# Side-chain replacements in a minibinder against a DUF6471 protein

The target was a DUF6471 domain-containing protein from Geobacteraceae.

Target sequence: MATDRSNKLTPEAEFNAKAKGILKAELALRGIGHQELADRLSSSGLETTKASVDCKLSRGSFGAGFFLQCLRVIGCEKIEINSIGKLEGV

Starting binder sequence: SLHGSAPELTRELEDMLRAKGLKGEHVALAKKFVDYMVNEVKFSPSFTDDDLDEAITKFVLDNVSDEAPDDVIDIIANSAVVVGKKIWRAMLQ

Co-folded model of the target and the binder:
């Protein structure tokens, strides 16, 4: 029996995609590329590379800790929960 | 230079992954990565750091479980950059 995953995300995967969308949108608004993000994370004590950032942003299954660290180093102090669907609608 | 041979680079990557606490299936990725870089990636004078990052990202997406935690991804990607740059230099000489 084929799974329904090809046509519909699980709730967890759906929210992973939302978190990925938020982070990519905030980077784009600030003009911050993945190399600059990796540099800022490294400067803040999370030693990393552009390759690791690329992998995590492409996968979308990164943890909440990484998400919050990224938001902090790019200067994002707030996100609005009820706007999460709007970012995915672009 | 040619003294960074594929078997020696595989061992170097395995040792890096083990040193950072990875085991079993994740350490086994070292041989797959080196073989992938040597056999499937096209190196040319126009190859860039971004091309290396893209190659590593594709390898991770194709070979590492979506359930792998962030620190495993960090270890694999960071180690792959180090060894990948050595492979890149060797392939252009």
């Amino acid at each position: 029996m084929a799974t329904d995953r090809s046509n519909k995300l699980t709730p967890e995967a759906e929210f992973n995609a939302k978190a990925k969308g938020i982070l990519k949108a905030e980077l784009a608004l600030r003009g911050i590329g993945h190399q600059e993000l990796a540099d800022r994370l490294s400067s803040s004590g999370l030693e990393t590379t552009k390759a690791s950032v690329d992998c995590k942003l492409s996968r979308g299954s990164f943890g909440a800790g990484f998400f919050l660290q990224c938001l902090r180093v790019i200067g994002c102090e707030k996100i609005e929960i009820n706007s999460i669907g709007k970012l995915e609608g672009v | 230079s040619l003294h960074g041979s594929a078997p020696e680079l595989t061992r170097e990557l395995e040792d890096m992954l083990r040193a950072k606490g990875l085991k079993g299936e994740h350490v086994a990725l070292a041989k797959k990565f080196v073989d992938y870089m040597v056999n499937e990636v096209k190196f040319s004078p126009s190859f860039t750091d971004d091309d290396l990052d893209e190659a590593i990202t594709k390898f991770v997406l194709d070979n590492v479980s979506d359930e792998a935690p962030d620190d495993v991804i960090d270890i694999i990607a960071n180690s792959a950059v180090v060894v990948g740059k050595k492979i890149w230099r060797a392939m252009l000489q």

All structures and effects on binding described here were computed, and none was tested by experiment.

1. The first binder mutant, Asp53→Ser, left predicted affinity essentially unchanged and was not kept. In helix 3, the aspartate had formed a salt bridge with target Lys50 while sitting near the like charge of target Asp54. Serine gave up the bridge but hydrogen-bonded to Asp54, so loss and gain may have cancelled.

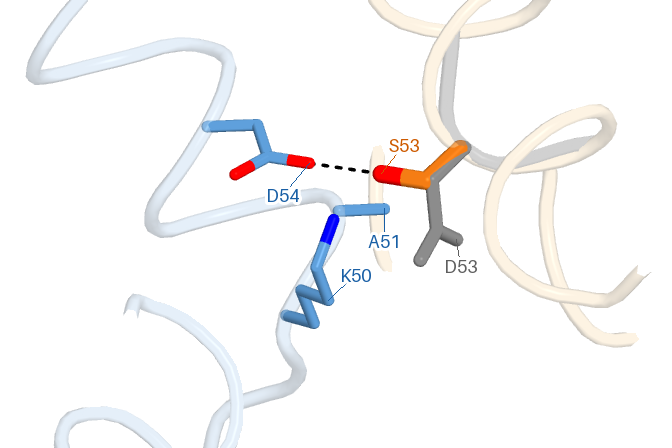
Asp53→Ser, with the old side chain gray, the new one orange, and target Lys50, Ala51 and Asp54 blue. Throughout, dashed lines are the polar contacts of just the one model drawn; the text goes by what most predictions agree on, which may be fewer bonds.

2. With Ile73→Met, in helix 4, computed binding went down sharply. Isoleucine had rested against target Arg59, and the mutant could not be placed reliably on the target. A compact, branched side chain may suit this spot better than a long, flexible one.

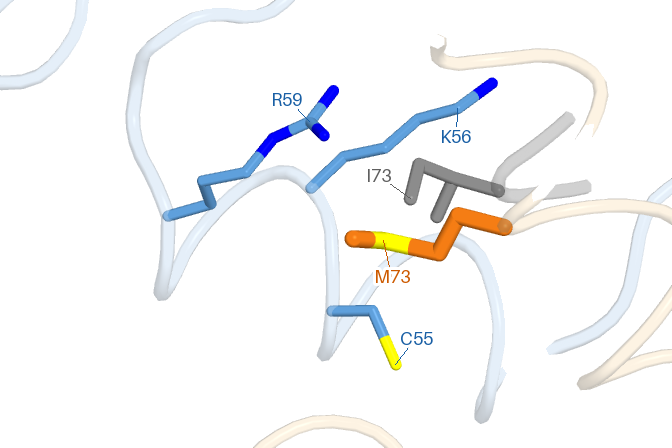
Ile73→Met beside target Cys55, Lys56 and Arg59.

3. Asp70→His + Asn78→Ser was far inferior by the score. In helix 4, Asp70 had touched target Lys56 and Phe62 and hydrogen-bonded to the backbone of target Gly63, while Asn78 had bonded to target Thr49. No dependable complex emerged, and either replacement could have been responsible.

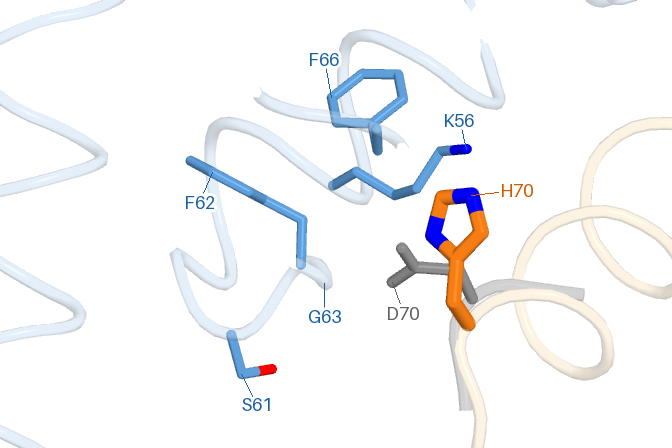
Asp70→His laid onto the earlier pose, with target Lys56, Phe62 and Gly63.

4. Asp53→Gly + Ile73→Phe was predicted to impair binding severely, and its position on the target was uncertain. Glycine removed the charge facing target Lys50 and may have loosened helix 3, while the aromatic ring may have been too bulky beside target Arg59.

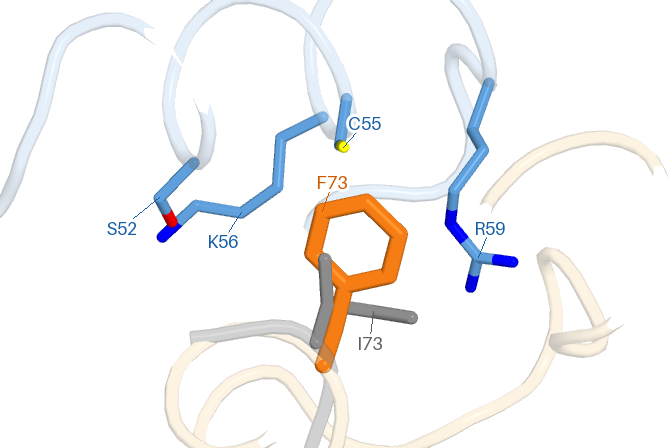
Ile73→Phe laid onto the earlier pose, with target Cys55, Lys56 and Arg59.

5. Glu67→Asp increased predicted affinity, and this mutant replaced the starting binder as the best design so far. The loop residue kept its charge and became one carbon shorter. Neither version touched the target consistently, so the contacts did not explain the gain.

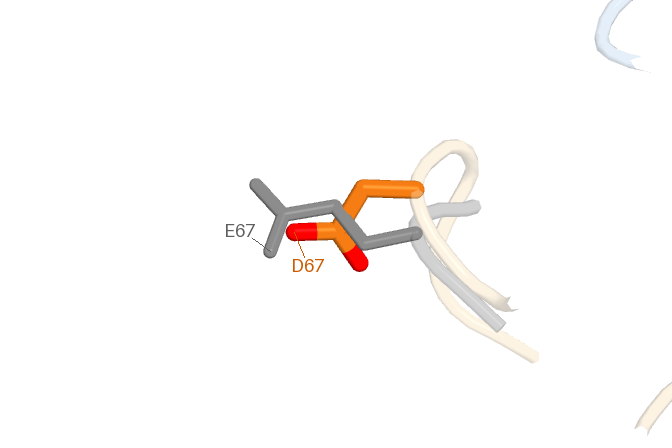
Glu67→Asp, with no target residue near enough to be drawn.

6. For Asp50→Ser + Asp74→Ser, predicted affinity decreased greatly. The aspartates, in helices 3 and 4, had formed salt bridges with target Lys50 and Lys56, respectively. Ser50 only grazed its lysine, while Ser74 hydrogen-bonded to target Ser52 and Lys56. Neutral hydroxyls apparently could not stand in for charge at one or both sites.

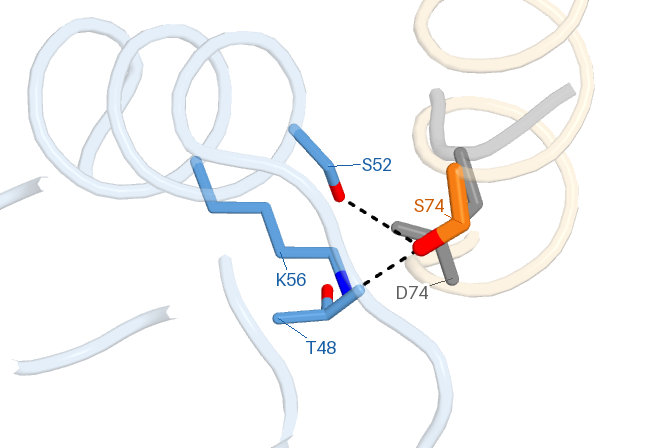
Asp74→Ser with target Thr48, Ser52 and Lys56.

7. Met37→Ala + Val60→Ser was superior by the score, and both replacements were carried forward. Position 37, in helix 2, had no lasting target contact before or after. In helix 3, Val60 had leaned on target Cys55, whereas Ser60 made a backbone hydrogen bond to target Arg59. That arginine lost its backbone bonds with binder Asp66 and Ala68 but gained one, along with packing, from binder Val64. The rearrangement may have helped, although neither replacement was tested alone.

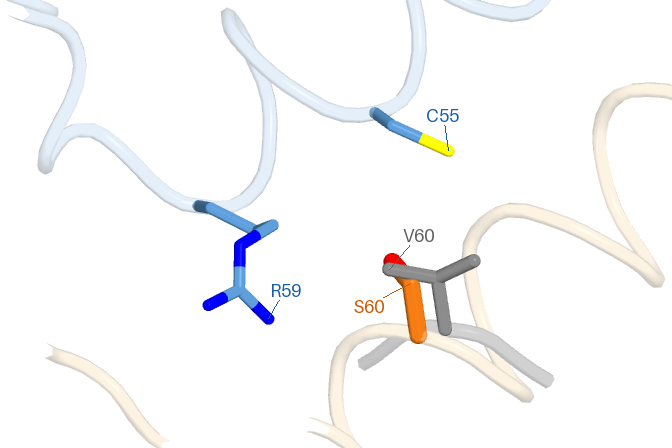
Val60→Ser next to target Cys55 and Arg59.

8. Asp50→Asn + Ser65→Pro made computed binding go down relative to the best design so far. In the loop, proline preserved the backbone hydrogen bond to target Arg59. Asn50, however, hardly met target Lys50. Losing that salt bridge was a plausible cause, though proline's rigidity could also have contributed.

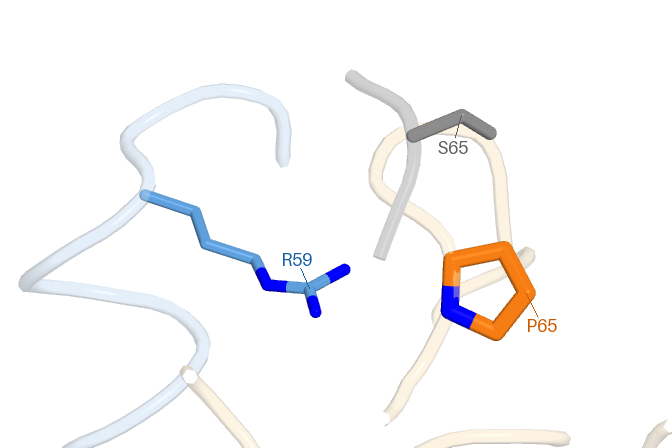
Ser65→Pro beside target Arg59.

9. Ser60→Glu + Ala68→Gly brought a large decrease in predicted affinity, with no trustworthy bound arrangement. Ser60 had bonded to target Arg59, which Ala68 had brushed from the loop. Glutamate may have been too large despite its complementary charge, or glycine may have made the loop too mobile.

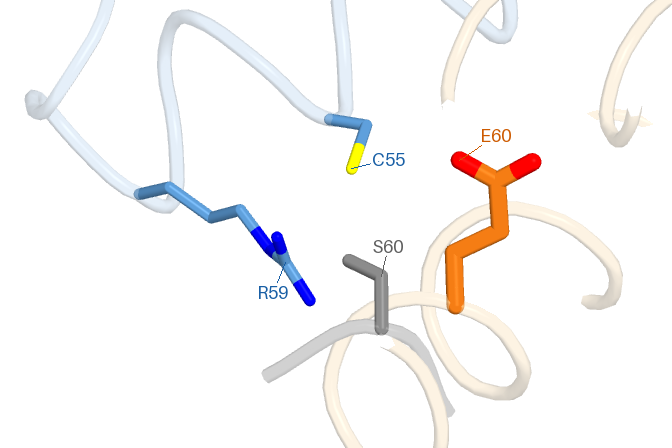
Ser60→Glu with target Cys55 and Arg59.

10. Pro45→Lys + Asp74→Glu was predicted to improve binding, and both joined the best design so far. Loop position 45 made no persistent target contact in either form. Glu74 kept the salt bridge to target Lys56, added hydrogen bonds to target Thr48 and Ser52, and lay against that threonine. Its longer reach offered a likely explanation, though a contribution from Lys45 could not be excluded.

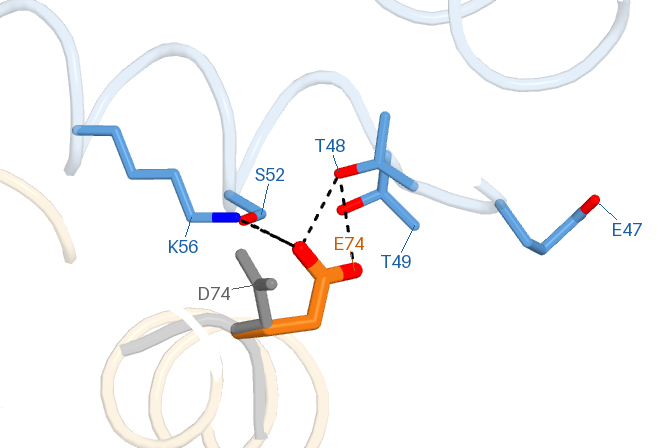
Asp74→Glu among target Thr48, Ser52 and Lys56.

11. After Asp66→Lys + Ala68→Met, computed binding went far down, and the binder's placement became doubtful. Asp66 had made a backbone hydrogen bond to target Ser61, and Ala68 had sat at the edge of target Arg59. Positive charge or added bulk near that arginine may have disturbed the loop.

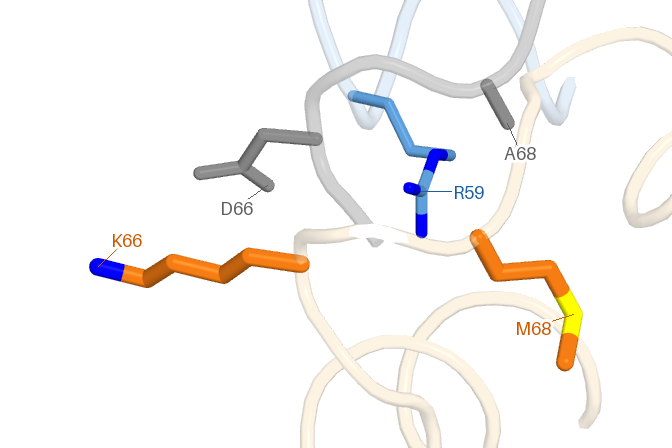
Asp66→Lys + Ala68→Met near target Arg59.

12. Ser60→Leu proved much inferior by the score. Leucine retained the backbone bond to target Arg59 and added contact with target Cys55, but binder Asp50 and Asp53 lost their salt bridges to target Lys50. The larger side chain may have altered how helix 3 sat, gaining local packing at the expense of charge pairing farther along.

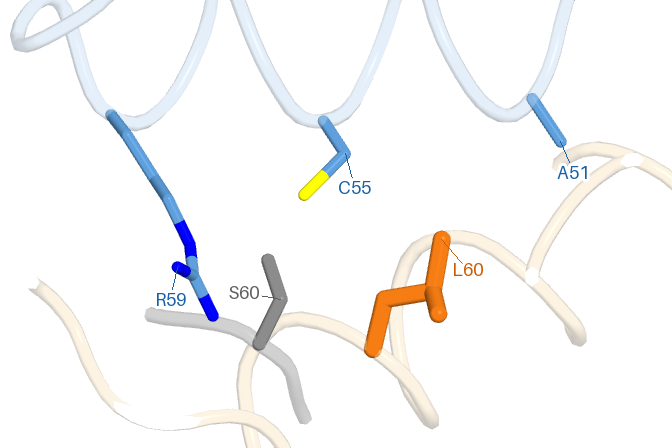
Ser60→Leu with target Ala51, Cys55 and Arg59.

13. Asp70→Ser decreased predicted affinity steeply. Serine only skimmed target Lys56, Phe62 and Gly63, losing the hydrogen bond to the glycine's backbone. The binder shifted, and its Asp66 also let go of target Ser61. This single replacement suggested that Asp70 anchored the surrounding interface.

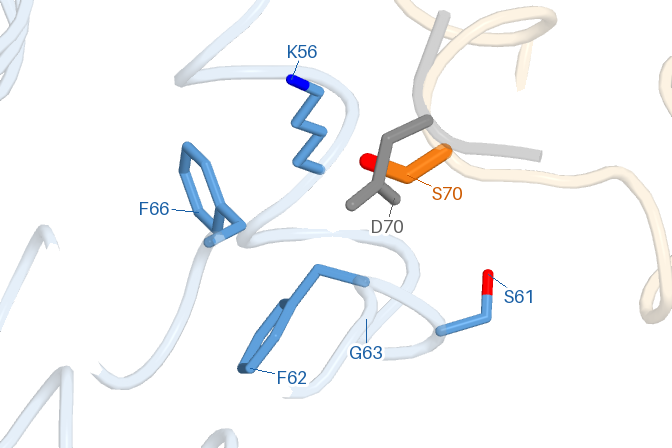
Asp70→Ser facing target Lys56, Ser61, Phe62 and Gly63.

14. Ser60→Val + Glu74→Asp, which restored the starting residues at both sites, was predicted to impair binding greatly. Valine returned to target Cys55 without bonding to target Arg59, and aspartate held target Ser52 and Lys56 but no longer reached Thr48. Because binder Ala37 and Lys45 were still present, Ser60, Glu74 or both appeared to matter in their own right.

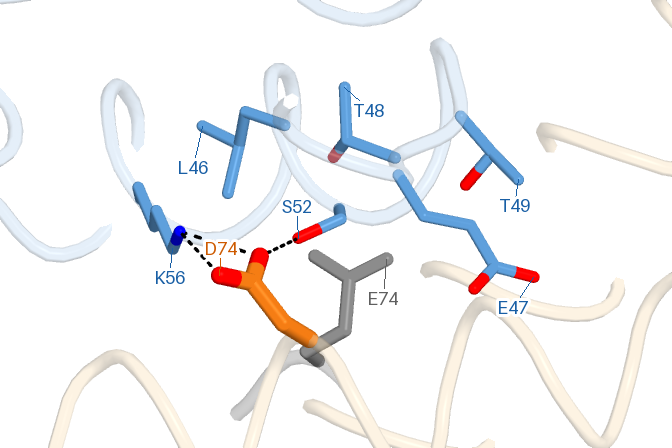
Glu74→Asp with target Thr48, Ser52 and Lys56.

15. With Leu61→Ala + Glu74→Arg, computed binding went down heavily, and no convincing complex was found. Alanine removed most of the helix 3 side chain that had lain against target Ser58 and Arg59. Arginine reversed the charge facing target Lys56. Either change could have unsettled the interface.

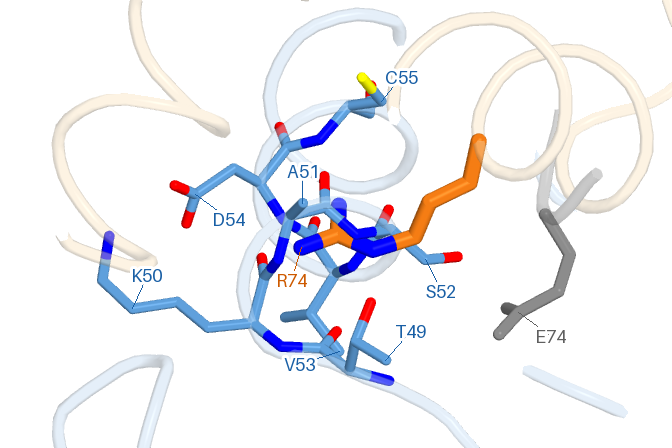
Glu74→Arg laid onto the earlier pose, with target Thr49, Ala51 and Ser52.

16. Ala68→Gly + Glu74→Arg was far inferior to the best design so far by the score, and its bound geometry was unresolved. Repulsion in place of the salt bridge to target Lys56 would fit both Arg74 mutants. However, Gly68, near target Arg59, had also appeared in an earlier unfavorable pair, so the cause stayed open.

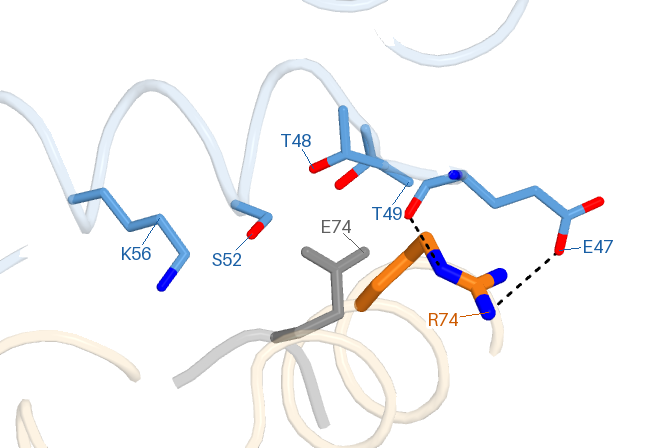
Glu74→Arg near target Thr48, Ser52 and Lys56.

17. Asp53→Glu + Asp70→Glu decreased predicted affinity by a wide margin and left no reliable placement. Both charges were preserved, which pointed to length. An extra carbon may have spoiled the fit of position 53 against target Lys50, or of position 70 against the backbone of target Gly63.

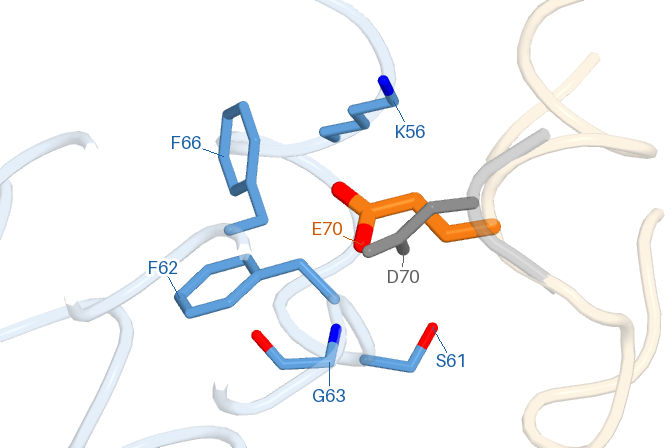
Asp70→Glu laid onto the earlier pose, with target Lys56, Phe62 and Gly63.

The best design overall was mutant 10, carrying Met37→Ala + Pro45→Lys + Val60→Ser + Glu67→Asp + Asp74→Glu. It was far superior to the starting binder by the score, and its interface was predicted with confidence.

Final binder sequence: SLHGSAPELTRELEDMLRAKGLKGEHVALAKKFVDYAVNEVKFSKSFTDDDLDEAITKFSLDNVSDDAPDDVIEIIANSAVVVGKKIWRAMLQ

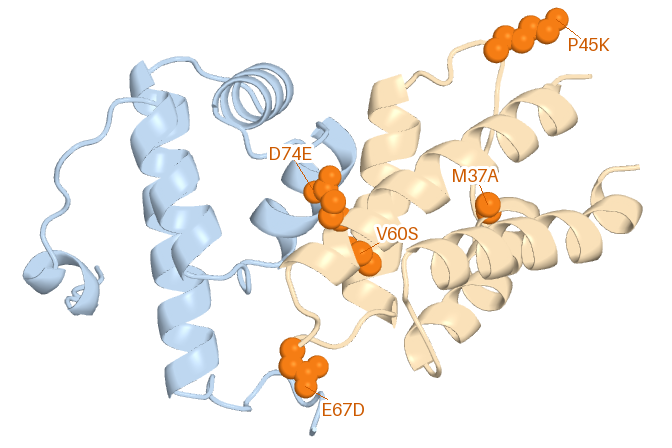
The whole final complex, with the target pale blue, the binder pale orange and the side chains that differ from the start as orange spheres.

Against this target, the predictions favored an interface built from binder helices 3 and 4 and the loop between them, with acidic side chains of suitable length. Binder Asp50 and Asp53 paired with target Lys50, although serine was tolerated at 53. Aspartate suited position 70, against the backbone of target Gly63, while the longer glutamate at 74 reached target Thr48 as well as Ser52 and Lys56.

Around target Arg59, the predictions favored a small serine at binder position 60, hydrophobic Leu61 and Ile73, and backbone hydrogen bonds from the loop. Binder Asp67 helped for no evident reason, and the value of Ala37 and Lys45 was never isolated. The clearest things to avoid were leucine at 60, serine at 70 and methionine at 73. Paired replacements also argued, less directly, against neutralizing position 50, placing positive charge at 66 or 74, replacing Ala68, and lengthening Asp53 and Asp70 together.